# Binding the alanine-rich helix of a bacterial phosphomannomutase/phosphoglucomutase

## The site and the starting template

The target is a bacterial phosphomannomutase/phosphoglucomutase, an enzyme that moves phosphate between positions on a sugar. The sequence used here may be only one domain of it.

Target sequence: MIGLIGAELVRRNGGGSVVYDLRASRAVPEYISEAGGEAIRTGVGTNFMMNSIKDSGALFAGELSGHYYYGDMYASDNALRTALEAINVVANAGGTSLSKLIKPLCRYALSGEINLKVNEIQSTLQKLEEAVAGGTKEHIDGLSVSFNEWWFAARGSQTEPVLRLTVGAVSPSILEDRTRHLIEIIEK

The binder is a 66-residue minibinder built mostly from β-strands.

Starting sequence: HNPLKITIKPPKKVLDNEYQIILEIKFIFNTGYAYLIILTFDKDKDGKVISSSFQFREITEDEYNQ

This is the structural model for those sequences.
Amino acid sequence: MIGLIGAELVRRNGGGSVVYDLRASRAVPEYISEAGGEAIRTGVGTNFMMNSIKDSGALFAGELSGHYYYGDMYASDNALRTALEAINVVANAGGTSLSKLIKPLCRYALSGEINLKVNEIQSTLQKLEEAVAGGTKEHIDGLSVSFNEWWFAARGSQTEPVLRLTVGAVSPSILEDRTRHLIEIIEK
Amino acid sequence: HNPLKITIKPPKKVLDNEYQIILEIKFIFNTGYAYLIILTFDKDKDGKVISSSFQFREITEDEYNQ
């Protein structure tokens, strides 16, 4: 829903920014850009979302967890407005179902969030960064690395000795191979 | 035939100072497509909404009627 609602708000405004979290599909920033907007990637959680809206002046921010935030509502989450925006998306789709509307956003295979017990989060993140070469790296909320055909994000839990891994790829076979390799690195 | 069904579940205590309220909204269009919206509100002991979340999915006509 981040992409569908975000693109609608961008079209309605004639441009603007949409914030998304690092767990979301690469299709989200692609879809927002196709609508004439700018996508802004941030870390997971309310603080990252609210700060990103305040810093960028974004119209909208969405988390994979189902929290959605609006720039014109003091960067607070608002499920009631999100429900109204979602109803308008399907009502205005000219008889097209939600399943068909979301299909352009289903471009990639996604692992979901994988939780792995680790001895020390920061040393494990450093081990991942050293083991992975040739990608574009970001350190917004842990480690994020992007390649042409796949990407991943690894973030530490605030409360547990747990590393949270999210992987995406252009195909299920690449997803499976890369996810297994990353887990082997993390667990050693 | 555009019936709207709204269900409010009883508040659930999740922590000593935190309550959760869930709204389920089911609706159907003349096209035959039916939908479920689930709104979840987390409230503190003073009744202040501290977060809200949204889920949205297509459902079957059987699910709409239940």

The site poses a mixed chemical problem. Its centre is a target helix whose exposed face is greasy but shallow: Ala79, Leu80, Ala83, Ala86, Ile87, Val90 and Ala91, with Thr82 among them. Small side chains like these offer few deep pockets, so a binder has to cover them with well-fitted hydrophobic groups. Around the helix the surface turns polar. Target Gly66, His67 and Tyr68 lie on a strand, Asp77 and Asn78 sit in a loop just before the helix, and the loop from Gly94 to Ser97 leads into Leu98 and Ser99.

The starting binder answers with three strands. Strand 3 (Phe27, Phe29) and strand 4 (Tyr33 to Phe41) cover much of the helix, while strand 5 (Ser52 to Glu58) runs from the Asp77 loop past Met1 to Ser99.

Each round mutates the current template, and the mutant replaces it only if it is predicted to bind better. Structures and outcomes alike are computed by a model; no experiment has tested them.

## Strands 4 and 5 over the helix

Round 1 carries the mutations S51H and F54H. Binding call: predicted to be weakened relative to the template, which stays. Both positions are on strand 5. Binder Phe54 lies over target Met1, Tyr68, Ala79, Thr82, Ala83 and Ala86, and its backbone hydrogen-bonds with that of Gly66. Ser51 only grazes His67 and Asp77. The model does not place the double mutant with confidence, so its new contacts can't be read. A likely factor is that histidine is more polar than phenylalanine and suits a greasy patch less well, though the two mutations are not separated.

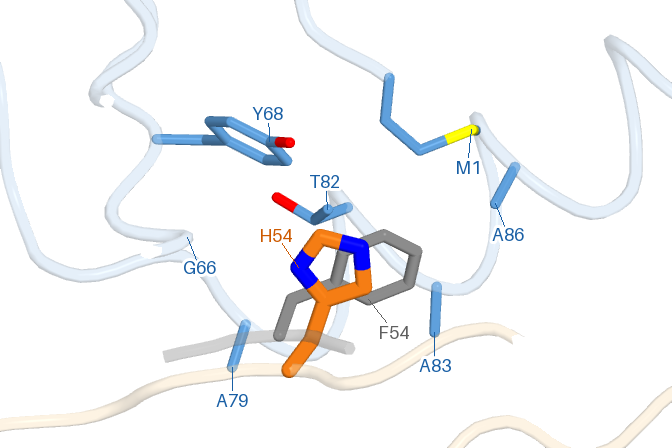
F54H on binder strand 5, old side chain gray and new one orange, with target Met1, Gly66, Tyr68, Ala79, Thr82, Ala83 and Ala86 in blue. Only one of the repeated predictions is pictured each time, with dashes for its possible hydrogen bonds; the discussion ignores those that don't recur across predictions.

Quick pass on Y35K with I37V, both on strand 4: the pair seems to hurt predicted binding in round 2, and the template is kept. Binder Tyr35 rests on target Val90 and Leu98, and its side chain hydrogen-bonds to the backbone of Leu98. Ile37 covers Ala83 and Ile87. Again the model finds no pose it trusts. Lysine puts a positive charge where an aromatic ring met hydrophobic side chains, which is probably costly. I37V is a much milder change, but its share is unknown.

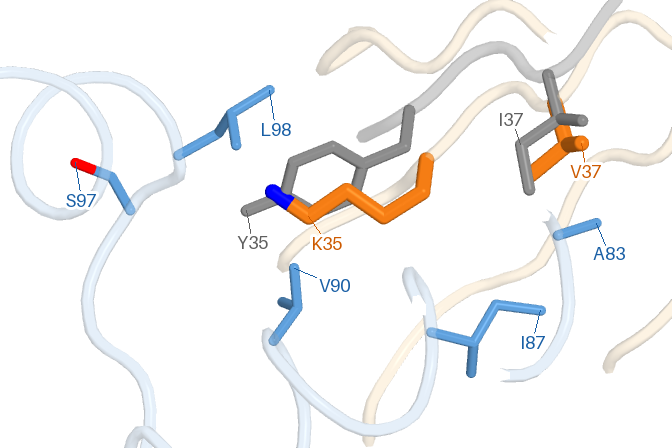
Y35K and I37V on binder strand 4, with target Ala83, Ile87, Val90, Ser97 and Leu98.

What the F54M, Q55M variant does to predicted binding in round 3, relative to the template, is improve it. It becomes the new template. Met54 keeps the backbone hydrogen bond with target Gly66 and still covers Ala79, Thr82 and Ala83, but gives up Met1, Tyr68 and Ala86. Gln55 has no steady contact with the target, and Met55 adds only a light touch on Ser65. Elsewhere, binder Ser53 now reaches Gly66, while Leu39 loses Ala83. One plausible reading is that flexible, hydrophobic methionine fits the shallow helix face well. The round cannot say which mutation matters more.

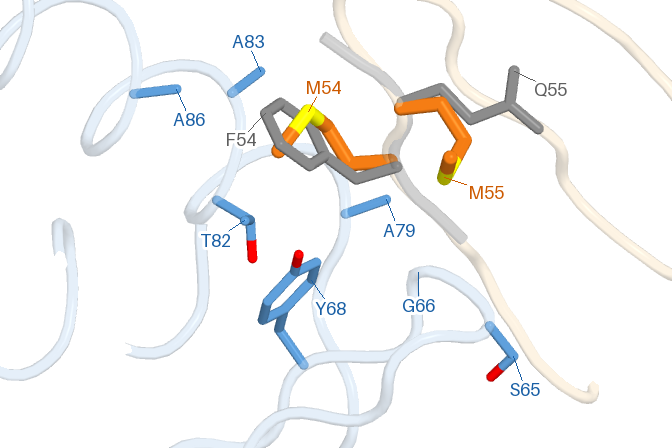
F54M and Q55M on binder strand 5, with target Ser65, Gly66, Tyr68, Ala79, Thr82, Ala83 and Ala86.

## The binder's own helix

Annotation for round 4, Y64F: probably a better binder, and by a large predicted margin. The mutant becomes the template. Residue 64 sits on the binder's helix, near the end of the chain, and has no steady target contact as either tyrosine or phenylalanine. The mutation removes one hydroxyl group. What changes is elsewhere: binder Leu4, in the loop near the start of the chain, now packs against target Ala91 and Gly94, and Met54 trades Ala79 for Ala86. The benefit may come through the binder's own fold, but the contacts do not show how.

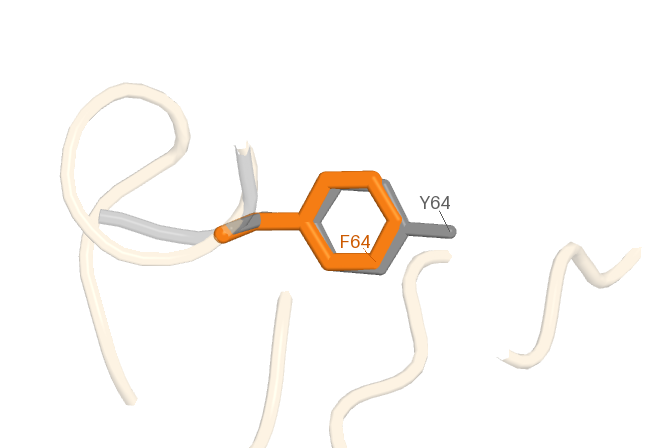
Y64F on the binder's helix, where no target residue is close enough to be drawn.

## The far end of strand 5

Round 5 tests the mutation E58Y. Binding call: strongly weakened relative to the template, as predicted, so the mutant is dropped. In this template, binder Glu58 lies against target Ser97 and Leu98, and its side chain hydrogen-bonds to the backbone of Leu98. With tyrosine the model settles on no confident arrangement. Tyrosine can still hydrogen-bond, but it is bulkier and lacks glutamate's negative charge, so the loss probably reflects size, charge or both.

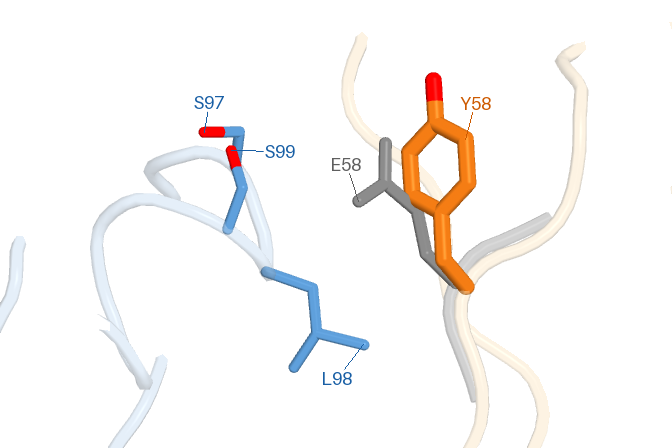
E58Y on binder strand 5, with target Ser97, Leu98 and Ser99.

Quick pass on S53T: it seems neutral for predicted binding in round 6, and the template is retained. Binder Ser53 lies beside target Gly66 and His67, and threonine holds the same two neighbours. Small shifts appear around it, with Met54 returning to Ala79 and leaving Ala86, and Phe41 losing Leu80. Threonine differs from serine by a single methyl group, and this spot apparently has room for it.

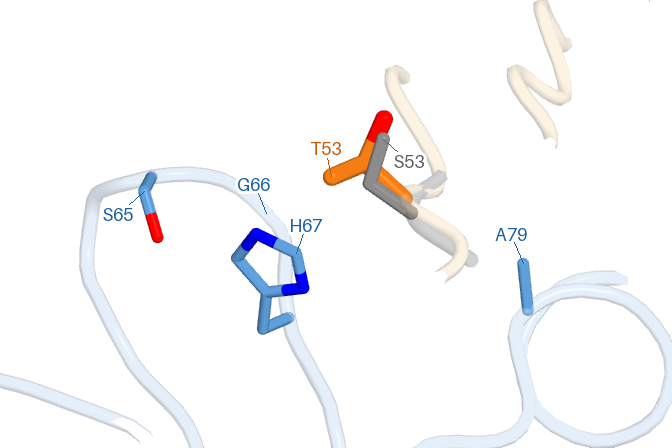
S53T on binder strand 5, with target Ser65, Gly66, His67 and Ala79.

What the F56M variant does to binding in round 7, relative to the template, is reduce it sharply, according to the prediction. The template stays. Binder Phe56 spans target Met1, Ala86, Val90 and Leu98. Met56 keeps all of these except Met1, yet Leu4 lets go of Ala91 and Gly94 at the same time. Methionine is hydrophobic too, so greasiness alone doesn't settle this position, and the contacts only partly account for so large a drop.

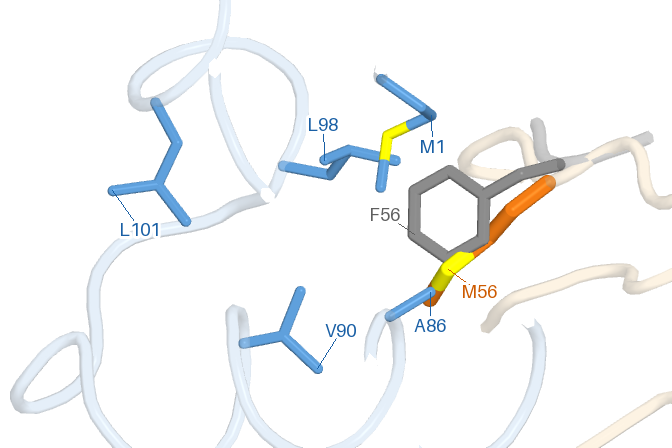
F56M on binder strand 5, with target Met1, Ala86, Val90, Leu98 and Leu101.

Annotation for round 8, E58L: probably a much worse binder, on the model's prediction, and not carried forward. Leucine replaces the same glutamate beside target Ser97 and Leu98, and once more no dependable pose emerges. Leucine has no polar group at all, so it cannot make the side-chain hydrogen bond to the Leu98 backbone. That is a probable part of the cost.

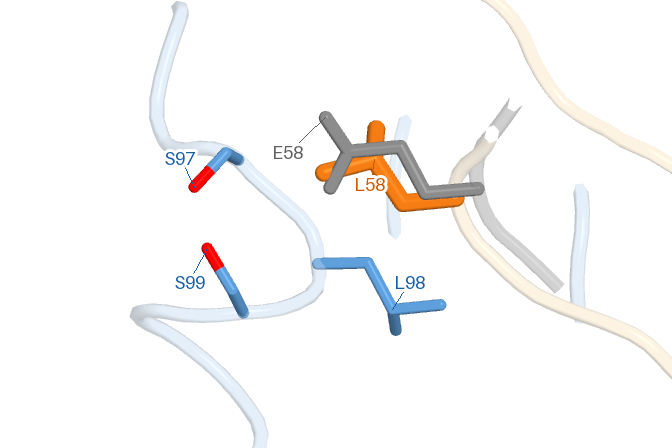
E58L on binder strand 5, with target Ser97, Leu98 and Ser99.

## Strand 3 along the helix

Round 9 carries the mutation F29W. Binding call: predicted to be far weaker than the template, which remains in place. Binder Phe29 sits on target Val90, Ala91 and Gly95. Trp29 holds the first two and adds Ile87, but loses Gly95. Nearby, binder Thr31 loses its side-chain hydrogen bond to the Gly95 backbone and Leu4 loses Ala91 and Gly94, while Glu58 gains hydrogen bonds to Ser99. The larger tryptophan ring is probably too big to sit here without disturbing its neighbours.

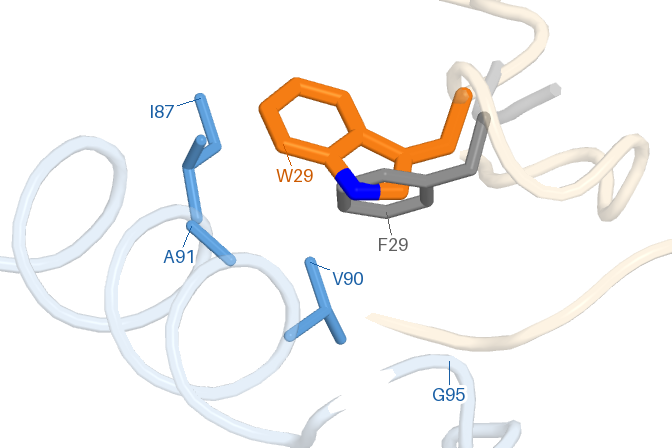
F29W on binder strand 3, with target Ile87, Val90, Ala91 and Gly95.

Quick pass on F27L: it seems to hurt predicted binding badly in round 10, and the template holds. Binder Phe27 packs on target Ile87, and so does Leu27. The losses are at a distance, where Leu4 leaves Ala91 and Gly94 and Phe41 leaves Leu80. Leucine is smaller than phenylalanine and has no aromatic ring, so it may cover this end of the helix less fully, though the direct contact looks the same.

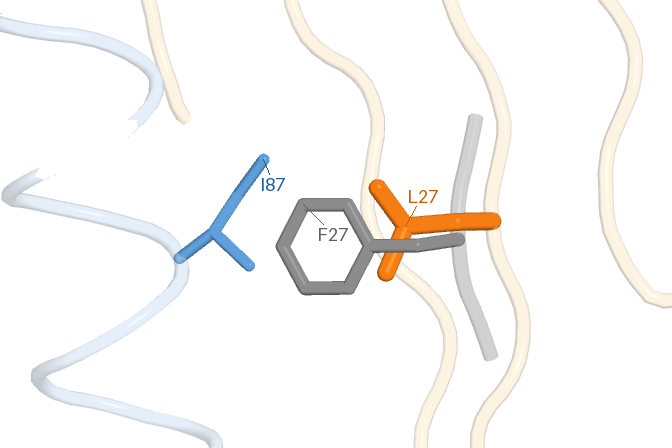
F27L on binder strand 3, with target Ile87.

What the I25F, S52P variant does to predicted binding in round 11, relative to the template, is reduce it by a wide margin. It is discarded. Binder Ile25, on strand 3, has no steady target contact. Ser52, on strand 5, is busy: its backbone hydrogen-bonds to target His67 and Asp77, and its side chain hydrogen-bonds to the backbone of Ala79 and packs there too. The model gives no reliable pose for the mutant. Proline has no hydroxyl, so it cannot replace the side-chain hydrogen bond, a likely contributor. Any harm from I25F is not separated out.

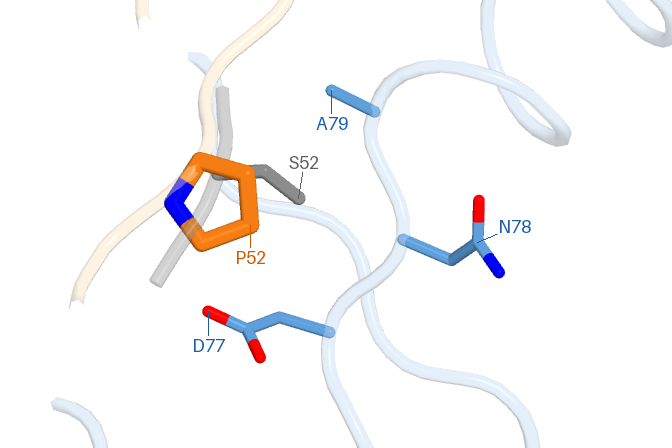
S52P on binder strand 5, with target Asp77, Asn78 and Ala79.

## The loop near the binder's start

Annotation for round 12, L4F with I25L: probably a far worse binder by prediction, so the template is unchanged. Leu4 touches target Ala91 and Gly94, and Phe4 makes no steady contact. Residue 25 has none before or after. The surrounding contacts slip as well: binder Phe29 loses Gly95, Thr31 loses its hydrogen bond to the Gly95 backbone, and Tyr33 loses Thr96. Phenylalanine is perhaps too large for the place leucine fills, but the pairing leaves that open.

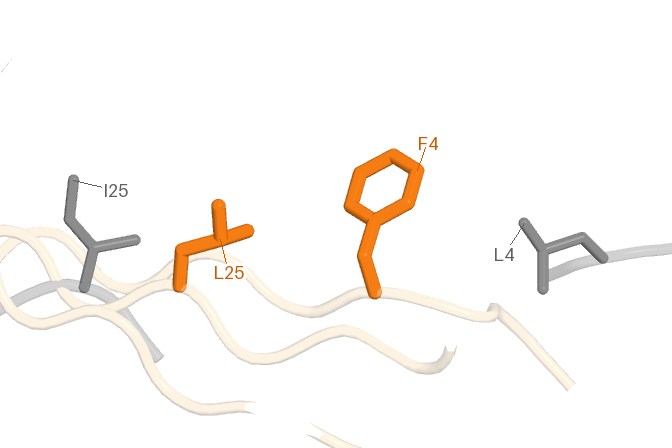
L4F and I25L, with the old binder laid onto the new pose and no target residue close enough to be drawn.

## Strand 5 from the Asp77 loop to Met1

Round 13 tests the mutation S52T. Binding call: heavily weakened relative to the template in the prediction, and not adopted. Thr52 keeps its backbone hydrogen bond to target Asp77, and its side chain still bonds to the backbone of Ala79 and packs there. Only the backbone hydrogen bond to His67 goes. The added methyl group may be more than this tight spot accepts, but the visible change is small beside the predicted loss.

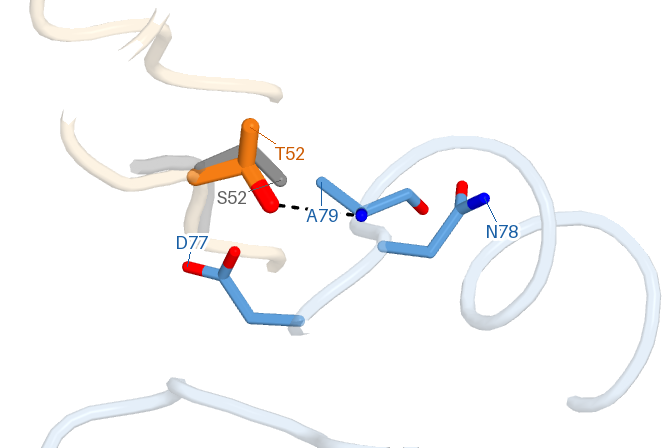
S52T on binder strand 5, with target Asp77, Asn78 and Ala79.

Quick pass on F56Q: it seems to hurt predicted binding severely in round 14, and the template stands. Gln56 keeps target Met1 but drops Ala86, Val90 and Leu98. Leu4 again loses Ala91 and Gly94, and Thr31 no longer packs on Gly95. Glutamine is polar, and a polar side chain is probably a poor partner for this hydrophobic surface.

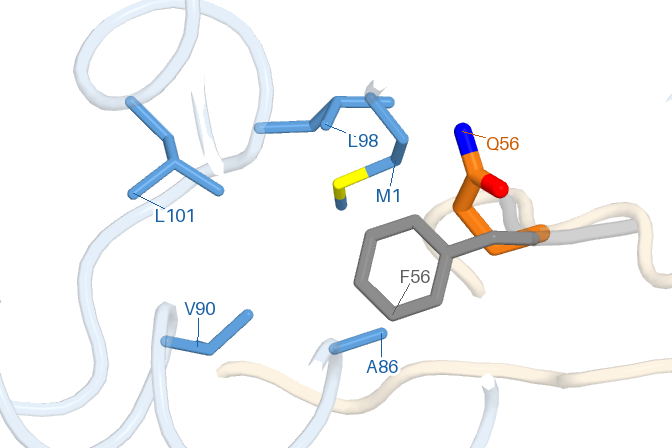
F56Q on binder strand 5, with target Met1, Ala86, Val90, Leu98 and Leu101.

What the F27M, S52Q variant does to binding in round 15, relative to the template, is reduce it greatly, the model predicts. The template carries on. Met27 still packs on target Ile87. Gln52 even spreads, reaching Asp77, Asn78 and Ala79, with side-chain hydrogen bonds to the backbones of Asp77 and Ala79, though its backbone loses His67. Leu4 loses both its contacts and Phe29 loses Gly95. Glutamine is much larger than serine, and its extra reach evidently doesn't pay in the prediction. Which mutation costs more is unresolved.

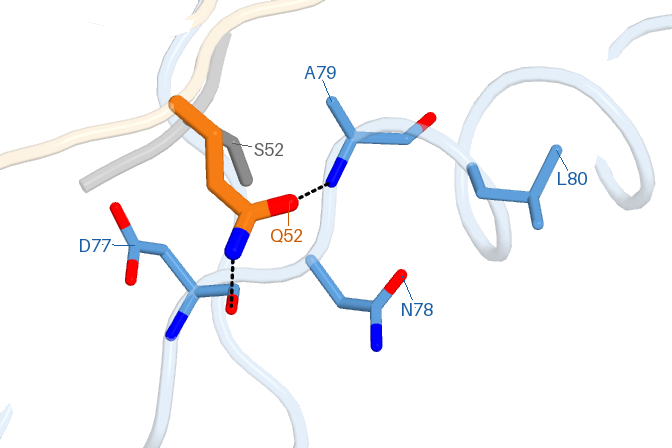
S52Q on binder strand 5, with target Asp77, Asn78, Ala79 and Leu80.

Annotation for round 16, F56L: probably a better binder by prediction, and it becomes the template. Leu56 keeps target Met1 and gives up Ala86, Val90 and Leu98, while Met54 swaps Ala86 for Ala79. Fewer direct neighbours would not suggest a gain. Leucine is compact and hydrophobic, which may suit the spot, and Leu4 keeps its place here, unlike with methionine or glutamine at 56. Still, the contacts don't really explain the result.

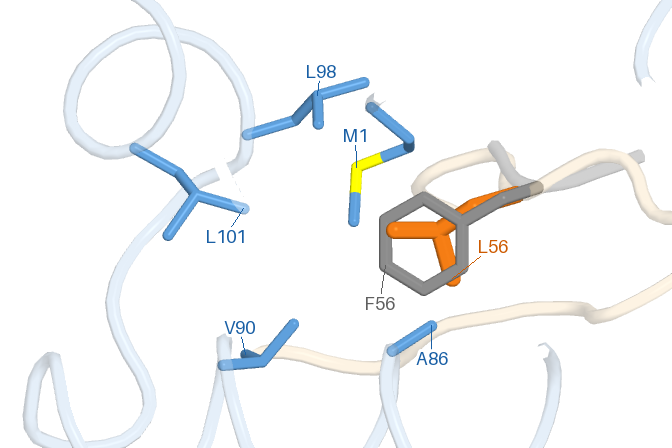
F56L on binder strand 5, with target Met1, Ala86, Val90, Leu98 and Leu101.

Round 17 carries the mutations F29Y and M54N. Binding call: predicted to be far weaker than the template, which is kept. Binder Phe29 covers target Val90, Ala91 and Gly95, and Met54 covers Ala79, Thr82 and Ala83. The model has no confident pose for the pair. Both mutations add polarity over a greasy helix, which probably hurts, but their effects can't be told apart.

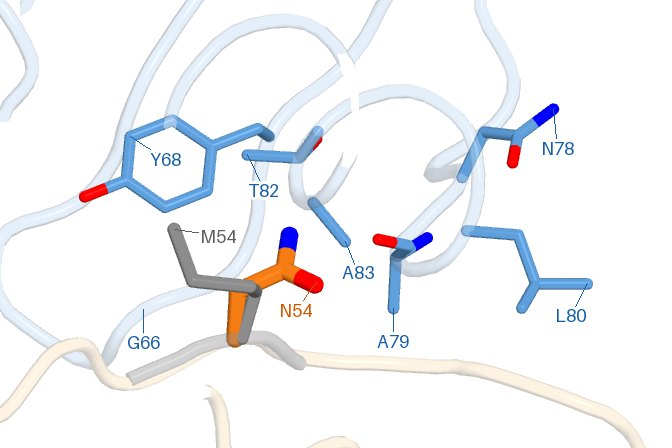
M54N on binder strand 5, with the variant laid onto the earlier design's pose and target Gly66, Tyr68, Asn78, Ala79, Leu80, Thr82 and Ala83 drawn.

## The final design

The best design is the round 16 template, which carries F54M, Q55M, Y64F and F56L. It is predicted to bind far better than the starting binder, with a confidently modelled interface.

Final sequence: HNPLKITIKPPKKVLDNEYQIILEIKFIFNTGYAYLIILTFDKDKDGKVISSSMMLREITEDEFNQ

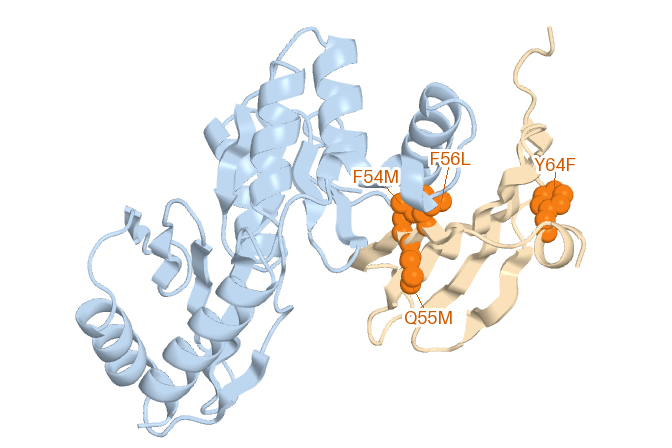
The whole final complex, target pale blue and binder pale orange, with the side chains that differ from the start as orange spheres.

## What this target wants from a binder

The predictions favor a hydrophobic cover over the target helix, fitted by shape as much as by greasiness. On strand 3, phenylalanine is preferred at 27 and 29: F27L and F29W each fail alone, while F27M and F29Y fail only in company. On strand 4, Tyr35 and Ile37 belong to the same cover, and the pair Y35K, I37V loses ground. Tyr33, Leu39 and Phe41 also touch the target but are never mutated.

Strand 5 is more particular. Position 52 favors serine, small and able to hydrogen-bond near Asp77 and Ala79. Threonine alone is predicted to be much worse, and proline and glutamine do badly in pairs. Position 53 takes serine or threonine equally. Position 54 does well with methionine, though that gain is shared with Q55M, and histidine and asparagine appear only in losing pairs. Position 56 favors leucine over phenylalanine, with methionine and glutamine far behind. Position 58 favors glutamate beside Ser97 and Leu98, and neither tyrosine nor leucine stands in for it.

Leu4 is worth keeping against Ala91 and Gly94, though L4F is tested only alongside I25L. Residues away from the interface matter too, since Y64F brings a large predicted gain without touching the target.

What to avoid, on these predictions, is charge or added polarity over the helix, extra bulk at 29 and 52, and the loss of glutamate at 58. Counting neighbours is a poor guide: Gln52 gains some in a losing pair, and Leu56 sheds some in a better design.